Biochemist: The target is an ArsR/SmtB family transcription factor from Gammaproteobacteria.

Target sequence: MSLPTSESLCSPQLFFKALAEPTRLKIILLLFKKTELCVCDFTQVFAMEQPRISRYLAELKGFDLIVGERRGKWVYYRLNINAGDWRYDVIQTTLAQQADFIKTELATLLSADNCC

Starting antibody Fv, numbered sequentially along each chain: VH: QVQLPESGPRLVKPSETLSLTCSVSGERMYYVHDYYTWIRQHPGKGLEWIGNIDVIEITNYSPSLKTRLTISIDTSKNQFYLRLNSATAADTAVYYCARMFGGVNDDGLLYRYIDVWGQGTTVTVSS VL: DIVMTQSPLSLPVTPGEPASISCRSSQSLLKPRGFQQLDWYLQKPGQSPQLLIYLVSNRFSGVPDRFSGSGSGTYFTLKISRVEAEDVGVYYCMQSTQLPYTFGQGTKVEIK

Here is the predicted structure of the unmutated complex.
Amino acid sequence: MSLPTSESLCSPQLFFKALAEPTRLKIILLLFKKTELCVCDFTQVFAMEQPRISRYLAELKGFDLIVGERRGKWVYYRLNINAGDWRYDVIQTTLAQQADFIKTELATLLSADNCC
Amino acid sequence: QVQLPESGPRLVKPSETLSLTCSVSGERMYYVHDYYTWIRQHPGKGLEWIGNIDVIEITNYSPSLKTRLTISIDTSKNQFYLRLNSATAADTAVYYCARMFGGVNDDGLLYRYIDVWGQGTTVTVSS
Amino acid sequence: DIVMTQSPLSLPVTPGEPASISCRSSQSLLKPRGFQQLDWYLQKPGQSPQLLIYLVSNRFSGVPDRFSGSGSGTYFTLKISRVEAEDVGVYYCMQSTQLPYTFGQGTKVEIK
Repeated sequence: MSLPTSESLCSPQLFFKALAEPTRLKIILLLFKKTELCVCDFTQVFAMEQPRISRYLAELKGFDLIVGERRGKWVYYRLNINAGDWRYDVIQTTLAQQADFIKTELATLLSADNCC
Repeated sequence: QVQLPESGPRLVKPSETLSLTCSVSGERMYYVHDYYTWIRQHPGKGLEWIGNIDVIEITNYSPSLKTRLTISIDTSKNQFYLRLNSATAADTAVYYCARMFGGVNDDGLLYRYIDVWGQGTTVTVSS
Repeated sequence: DIVMTQSPLSLPVTPGEPASISCRSSQSLLKPRGFQQLDWYLQKPGQSPQLLIYLVSNRFSGVPDRFSGSGSGTYFTLKISRVEAEDVGVYYCMQSTQLPYTFGQGTKVEIK
């Protein structure tokens, strides 16, 4: 089994495959806007139990699209895509043009009590 | 080069709505981390942040003005707007629009600063 | 609200002399992960404000190197190593760490 490289994970096919699922795409867009979110934020936003959210996050981690950092009892996630990367521009354009796709989720994040 | 001219009536009667338009040129309203910002300066006084809006229509308002304040954006016209209801003489000021640049560094850390200001427009609230 | 307090409020200068302006915040601007959102603006007579220094110490594009910023936490300083006649105007610090964003009262720099 070959390890993914940043070049192989940069392939357009793999990138768009990772985003072809609605929940994974919403997670990416929310992380783009908020820069950093914890598992608790995602369970609240999607009204999903933590094991289900963790599965989506593990999939995105397997695509090398997000990184996690443990802080106390919670793991915080951010995008593993920097400005200057073509994938950054795709995400930026998607959110700028299609913000309604995550309208409900953003409203929940903006109104919710801190859970982490 | 980016320019942000303000426009709107320069005289507003008390109790009426103060309405201003900022027309942005030299850049499109595109980057989701930028803020389009209203700031005012009362005669002989310092600067007061009023509020902002981003391209996905998330707003932040000064608590002192929040109940009377609406900021809106039309990215297809490259404009954003200030609406301040129930104007009083205390709202007499020079009003600036501004672009607050939003950047994200290689560690994913967000930073912002105001890099472009409009020329300012004086609005007088009197009978 | 984070209150920003500048000192002095009026600063008469002779060209060629150094100048120093302080800005104190009522709360620390330090973040566990992130930047101290402390910027300096200059409003020259009859003009709109313009950015001089962002994130405490970074000179904005086109700003002469005689301007420098420093500080951390609750205390920040703008220094002009040799004041020039074109440096007159009102200097403002601004924090954008926490809503609402707030400015200092301004420091008027003028030729004596």

Structural biologist: All the structures and binding effects we discuss are computed, and none is measured.

Biochemist: What does heavy I56G do? That CDR-H2 isoleucine rests against target K33, L95 and A99.

Structural biologist: Predicted affinity decreases sharply, and no reliable binding arrangement emerges. Glycine has no side chain, so it probably leaves this largely nonpolar patch uncovered. The parent sequence stays.

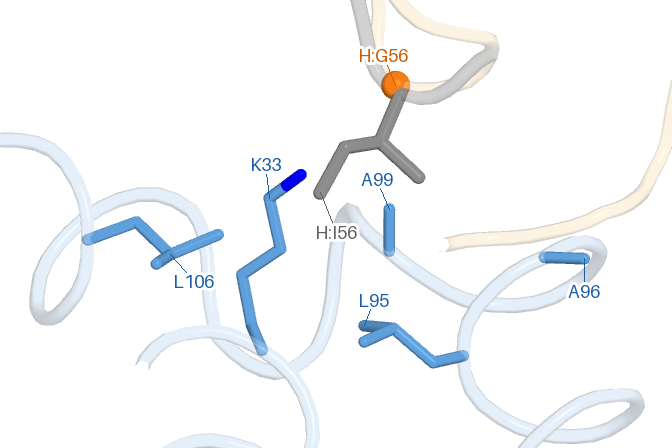
Heavy I56G, overlaid on the parent's pose near target K33, L95 and A99, with the old side chain gray, the new residue orange and the target blue. The close-ups each come from a single predicted structure, whose polar contacts are dashed; the text follows the consensus of the predictions, so the two can differ.

Biochemist: And heavy Y30H, in CDR-H1? The tyrosine contacts target Q92 and T93, hydrogen-bonding to both.

Structural biologist: It is predicted to be tolerated, with no clear change, so it is not adopted. Histidine keeps only the bond from its backbone to Q92. New contacts elsewhere, including heavy Y31 bonding to target Y88, may compensate.

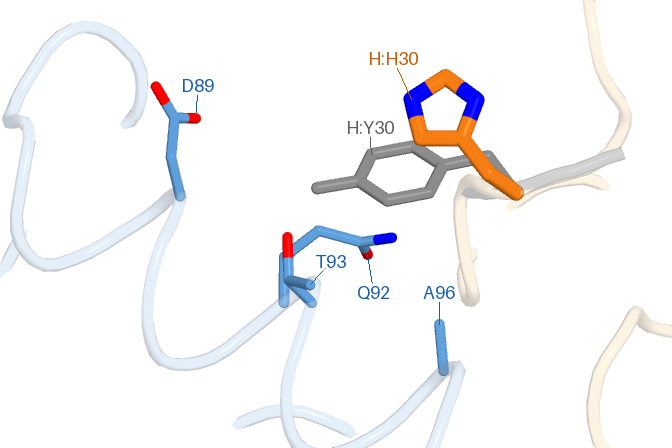
Heavy Y30H beside target Q92, T93 and A96.

Biochemist: Take heavy V32L/D107L/L110M with light R33Y. Heavy V32 nestles among target F32, Q92, L95 and A96, its backbone bonding to K33 and Q92. Heavy D107 grazes target R78, heavy L110 meets target T35, and light R33 forms a salt bridge with target E36 near R71 and R78.

Structural biologist: The combination is predicted to be severely damaging and is dropped. The complex is too uncertain to read. Leucine may crowd the valine's site, but the mutations cannot be judged separately.

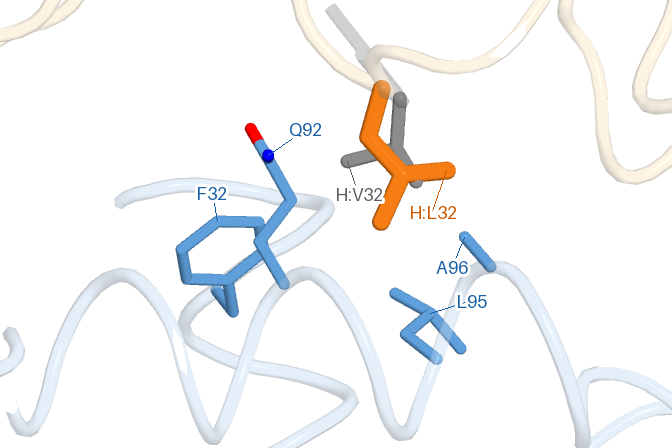
Heavy V32L among target F32, Q92, L95 and A96.

Biochemist: What about heavy Y31L? This CDR-H1 tyrosine only brushes target Q92.

Structural biologist: Predicted affinity increases, and the variant becomes the parent sequence. Leucine settles against Q92, perhaps because a compact aliphatic group fits along the glutamine more easily than a ring.

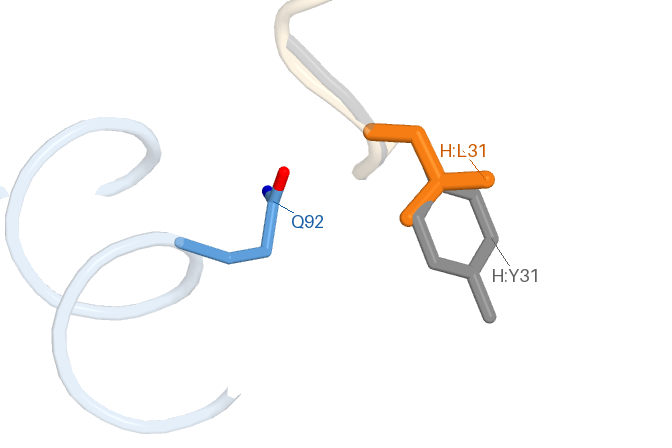
Heavy Y31L next to target Q92.

Biochemist: In CDR-H3, consider heavy F101K/V104W/D106E/D107N. F101 has no lasting contact. V104 skims target T35 and Y88, D106 skims target R78 and N82, and D107 just reaches R78.

Structural biologist: The set is predicted to be advantageous and is carried forward. Heavy W104 lies against target F32, L79, N82 and Y88, and hydrogen-bonds to N82 and the I81 backbone. The heavy E106 backbone also bonds to N82, while K101 and N107 make no persistent contact. A broad indole plausibly covers what valine could not reach, though its share of the gain is not isolated.

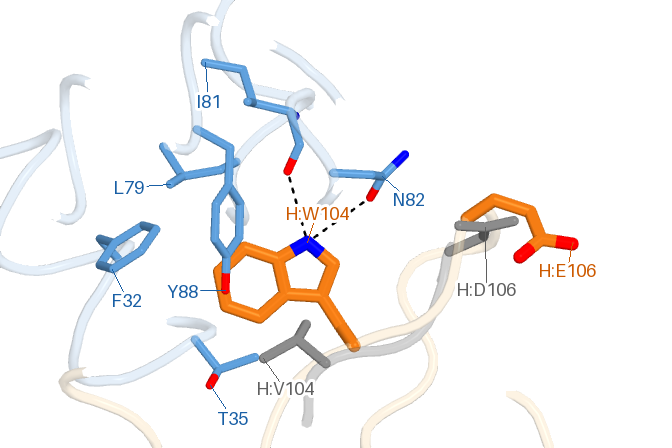
Heavy V104W/D106E with target F32, L79, I81, N82 and Y88.

Biochemist: How does heavy I56Q/W104D fare? It replaces that tryptophan and the isoleucine on target K33, L95 and A99.

Structural biologist: Predicted affinity decreases steeply, so the parent stands. Heavy Q56 keeps those neighbors and adds a hydrogen bond to K33, but D104 holds nothing steadily, and heavy E106 loses its bond to target N82. A small charged group seems ill suited to the tryptophan's hydrophobic site, although glutamine may contribute too.

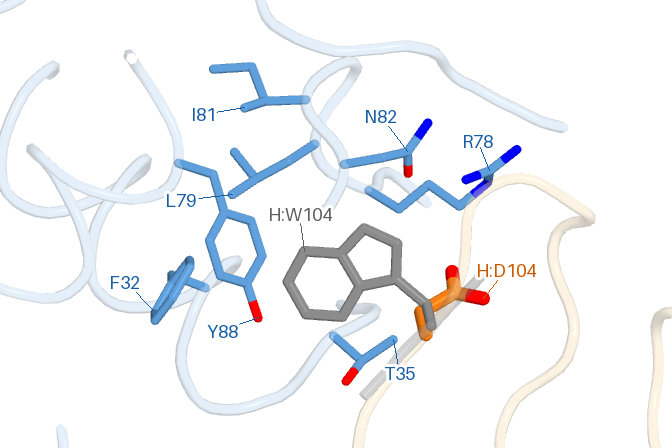
Heavy W104D near target F32, L79, N82 and Y88.

Biochemist: And heavy V32Y alone, where valine sits among target F32, Q92, L95 and A96?

Structural biologist: That is predicted to be highly damaging, and we keep valine. No dependable complex is modelled. The space probably cannot take a ring without disturbing the backbone bonds to target K33 and Q92.

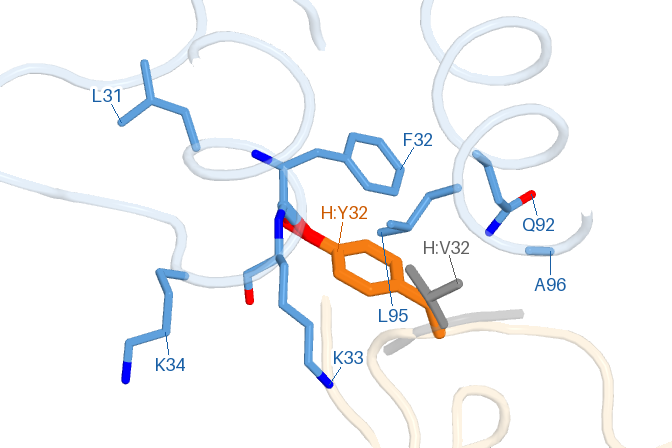
Heavy V32Y amid target F32, K33, Q92, L95 and A96.

Biochemist: What of heavy Y30F/Y35S? Y30 now touches target Q92, T93 and A96, bonding to Q92 and T93, while Y35 hardly reaches target K33.

Structural biologist: Here predicted affinity increases, giving a new parent sequence. Heavy F30 loses the T93 hydrogen bond but keeps its backbone bond to Q92 and lies along T93, A96 and Q97. S35 has no stable contact, and heavy H33 gains a bond to target Y88. Either mutation could be helping the loop settle.

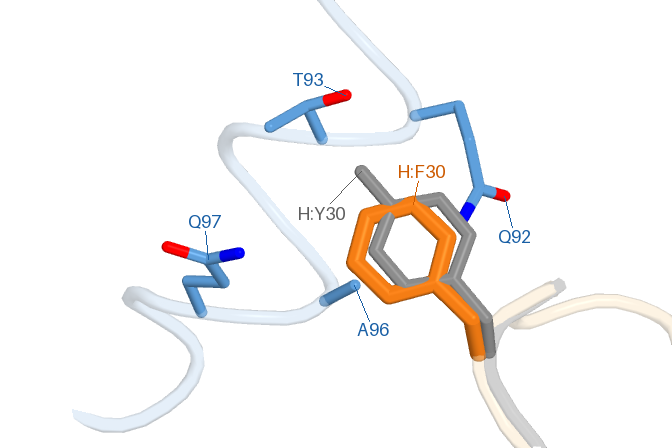
Heavy Y30F along target Q92, T93, A96 and Q97.

Biochemist: Now heavy I56F/N105Q. The isoleucine covers target K33, L95 and A99, and the asparagine lightly touches target N82 and A83.

Structural biologist: Predicted affinity decreases greatly, and the pair is discarded. Heavy F56 keeps the old contacts and even reaches target L106, while Q105 only grazes N82. Heavy E106 loses its bond to N82, so the ring may shift the antibody, or Q105 may unsettle CDR-H3.

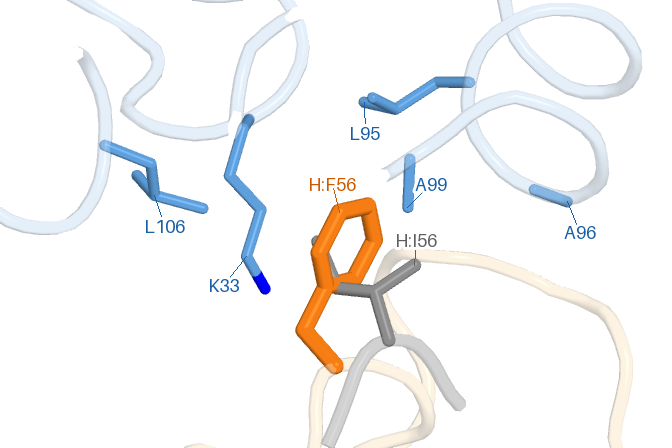
Heavy I56F facing target K33, L95, A99 and L106.

Biochemist: Suppose we combine heavy L31Y/N105Y/L110M with light R33V. Heavy L31 rests on target Q92, heavy N105 brushes target N82 and A83, and heavy L110 meets target T35. Light R33 now lies against the similarly charged target R78.

Structural biologist: This is predicted to be damaging, leaving the parent unchanged. The new heavy residues keep much the same partners, while light V33 only skims target E69, R71 and R78. Heavy W104 and E106 both lose their bonds to N82, which may outweigh any relief of charge repulsion.

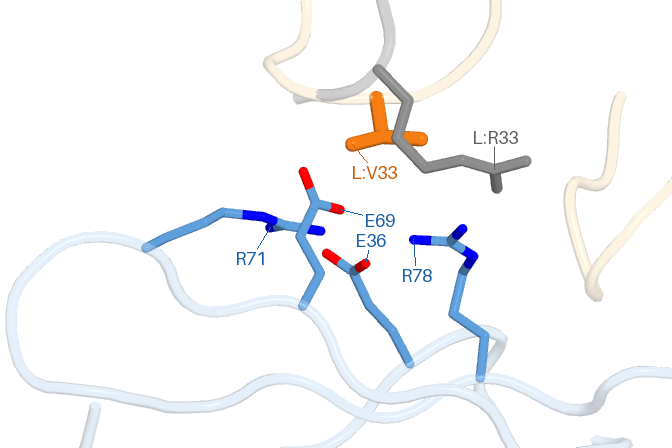
Light R33V near target E69, R71 and R78.

Biochemist: What happens with heavy F30E/I56W? F30 lines target T93, A96 and Q97 and bonds to Q92, and I56 covers target K33, L95 and A99.

Structural biologist: There is a large decrease in predicted affinity, so neither is kept. No trustworthy placement is found. Glutamate may cover the helix poorly, tryptophan may be too bulky, or both.

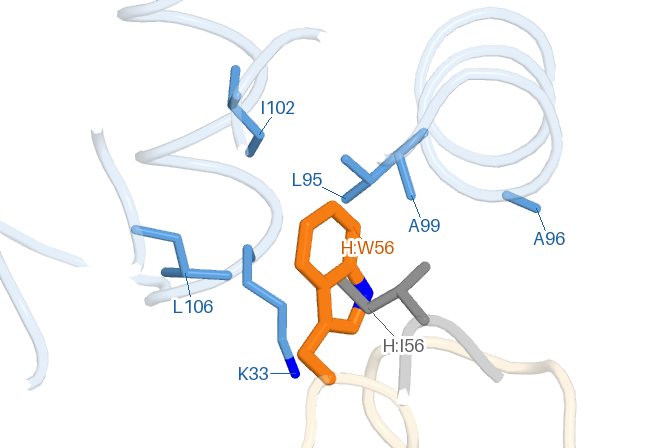
Heavy I56W beside target K33, L95, A99 and L106.

Biochemist: And heavy I56G in the current parent, where isoleucine still meets target K33, L95 and A99?

Structural biologist: Again it is predicted to be severely damaging and is set aside. The binding arrangement is uncertain, suggesting that the gains elsewhere cannot replace this side chain.

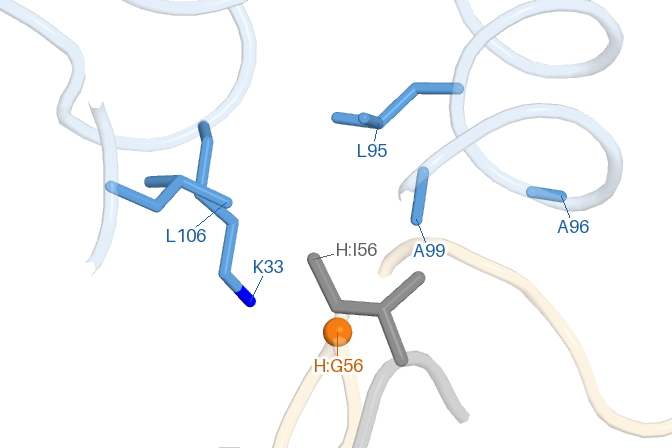
Heavy I56G, overlaid on the parent's pose by target K33, L95 and A99.

Biochemist: Consider heavy H33M/I58A/G108S with light R33Y. Heavy H33 leans on target F32, bonding to its backbone and to Y88. Heavy I58 contacts target K33, L106 and L110, heavy G108 grazes target N82, and light R33 adjoins target R78.

Structural biologist: Predicted affinity decreases drastically, and the parent remains. Without a credible complex, I can only infer that losing histidine's hydrogen bonds and isoleucine's nonpolar bulk could both matter.

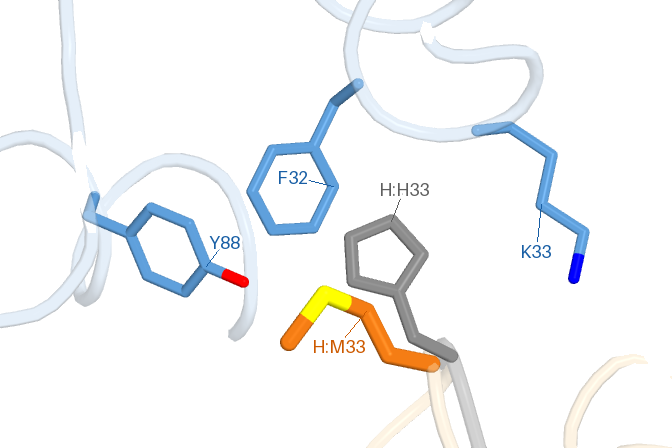
Heavy H33M, overlaid on the parent's pose near target F32, K33 and Y88.

Biochemist: How about heavy N107G with light R33H? The asparagine scarcely touches target N82, and the arginine sits against target R78.

Structural biologist: The pair is predicted to be damaging and is not retained. The heavy G107 backbone bonds to R78, and light H33 contacts and bonds to target E69. Yet heavy W104 and E106 again lose their bonds to N82, so the new interactions may come at the cost of CDR-H3's fit.

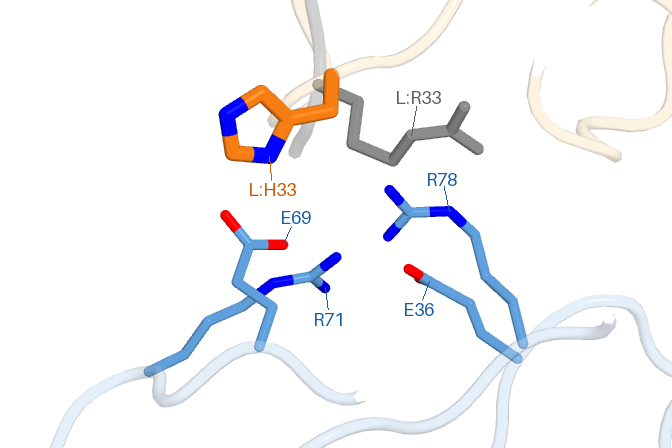
Light R33H with target E69, R71 and R78.

Biochemist: What does heavy F30Y do, given phenylalanine's contacts with target Q92, T93, A96 and Q97?

Structural biologist: Predicted affinity is essentially unchanged, and F30 stays. Tyrosine keeps the backbone bond to Q92 and the A96 contact, and regains the T93 hydrogen bond while giving up Q97. The rings seem interchangeable, which suggests that heavy Y35S supplied the earlier gain, although serine's own contacts do not explain how.

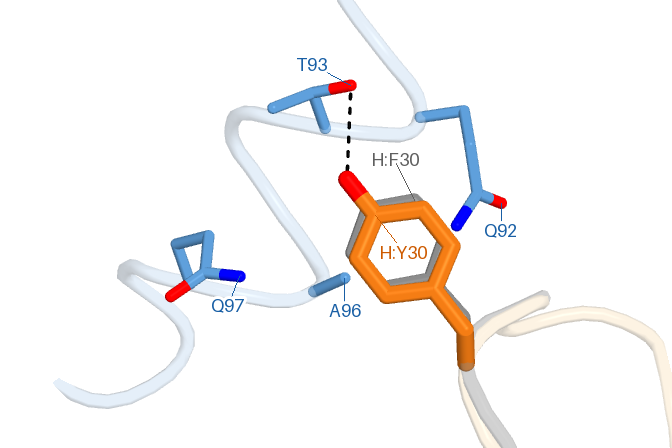
Heavy F30Y along target Q92, T93, A96 and Q97.

Biochemist: Which design is best overall?

Structural biologist: The one carrying heavy Y30F/Y31L/Y35S/F101K/V104W/D106E/D107N, with the light chain unchanged. Its predicted affinity is far above the start's, and its interface is modelled with confidence.

Final sequence: VH: QVQLPESGPRLVKPSETLSLTCSVSGERMFLVHDSYTWIRQHPGKGLEWIGNIDVIEITNYSPSLKTRLTISIDTSKNQFYLRLNSATAADTAVYYCARMKGGWNENGLLYRYIDVWGQGTTVTVSS VL: DIVMTQSPLSLPVTPGEPASISCRSSQSLLKPRGFQQLDWYLQKPGQSPQLLIYLVSNRFSGVPDRFSGSGSGTYFTLKISRVEAEDVGVYYCMQSTQLPYTFGQGTKVEIK

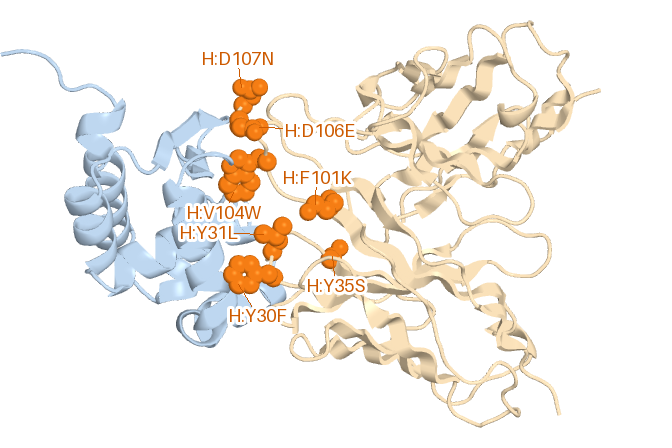
The whole final complex, with the target pale blue, the antibody pale orange and side chains that differ from the start as orange spheres.

Biochemist: So what does this target want from a binder?

Structural biologist: The predictions favor closely fitted hydrophobic side chains backed by hydrogen bonds. That means a small valine at heavy 32 between target F32, L95 and A96, isoleucine at heavy 56 over target K33, L95 and A99, and leucine at heavy 31 against target Q92. Heavy 30 accepts phenylalanine, tyrosine or histidine, all keeping the backbone bond to Q92.

The favored combinations also have serine at heavy 35 and tryptophan at heavy 104, spanning target F32, L79 and Y88. They retain heavy H33 bonding to target F32 and Y88, heavy I58 on target L106 and L110, and the salt bridge from heavy D54 to target K33, though none of these is tested alone.

The predictions argue most directly against a large ring at heavy 32 and glycine at heavy 56. Aromatics at heavy 56, aspartate at heavy 104 and replacements of light R33 also fare poorly, but always alongside other mutations. New contacts deserve caution when they cost CDR-H3 its hydrogen bonds to target N82.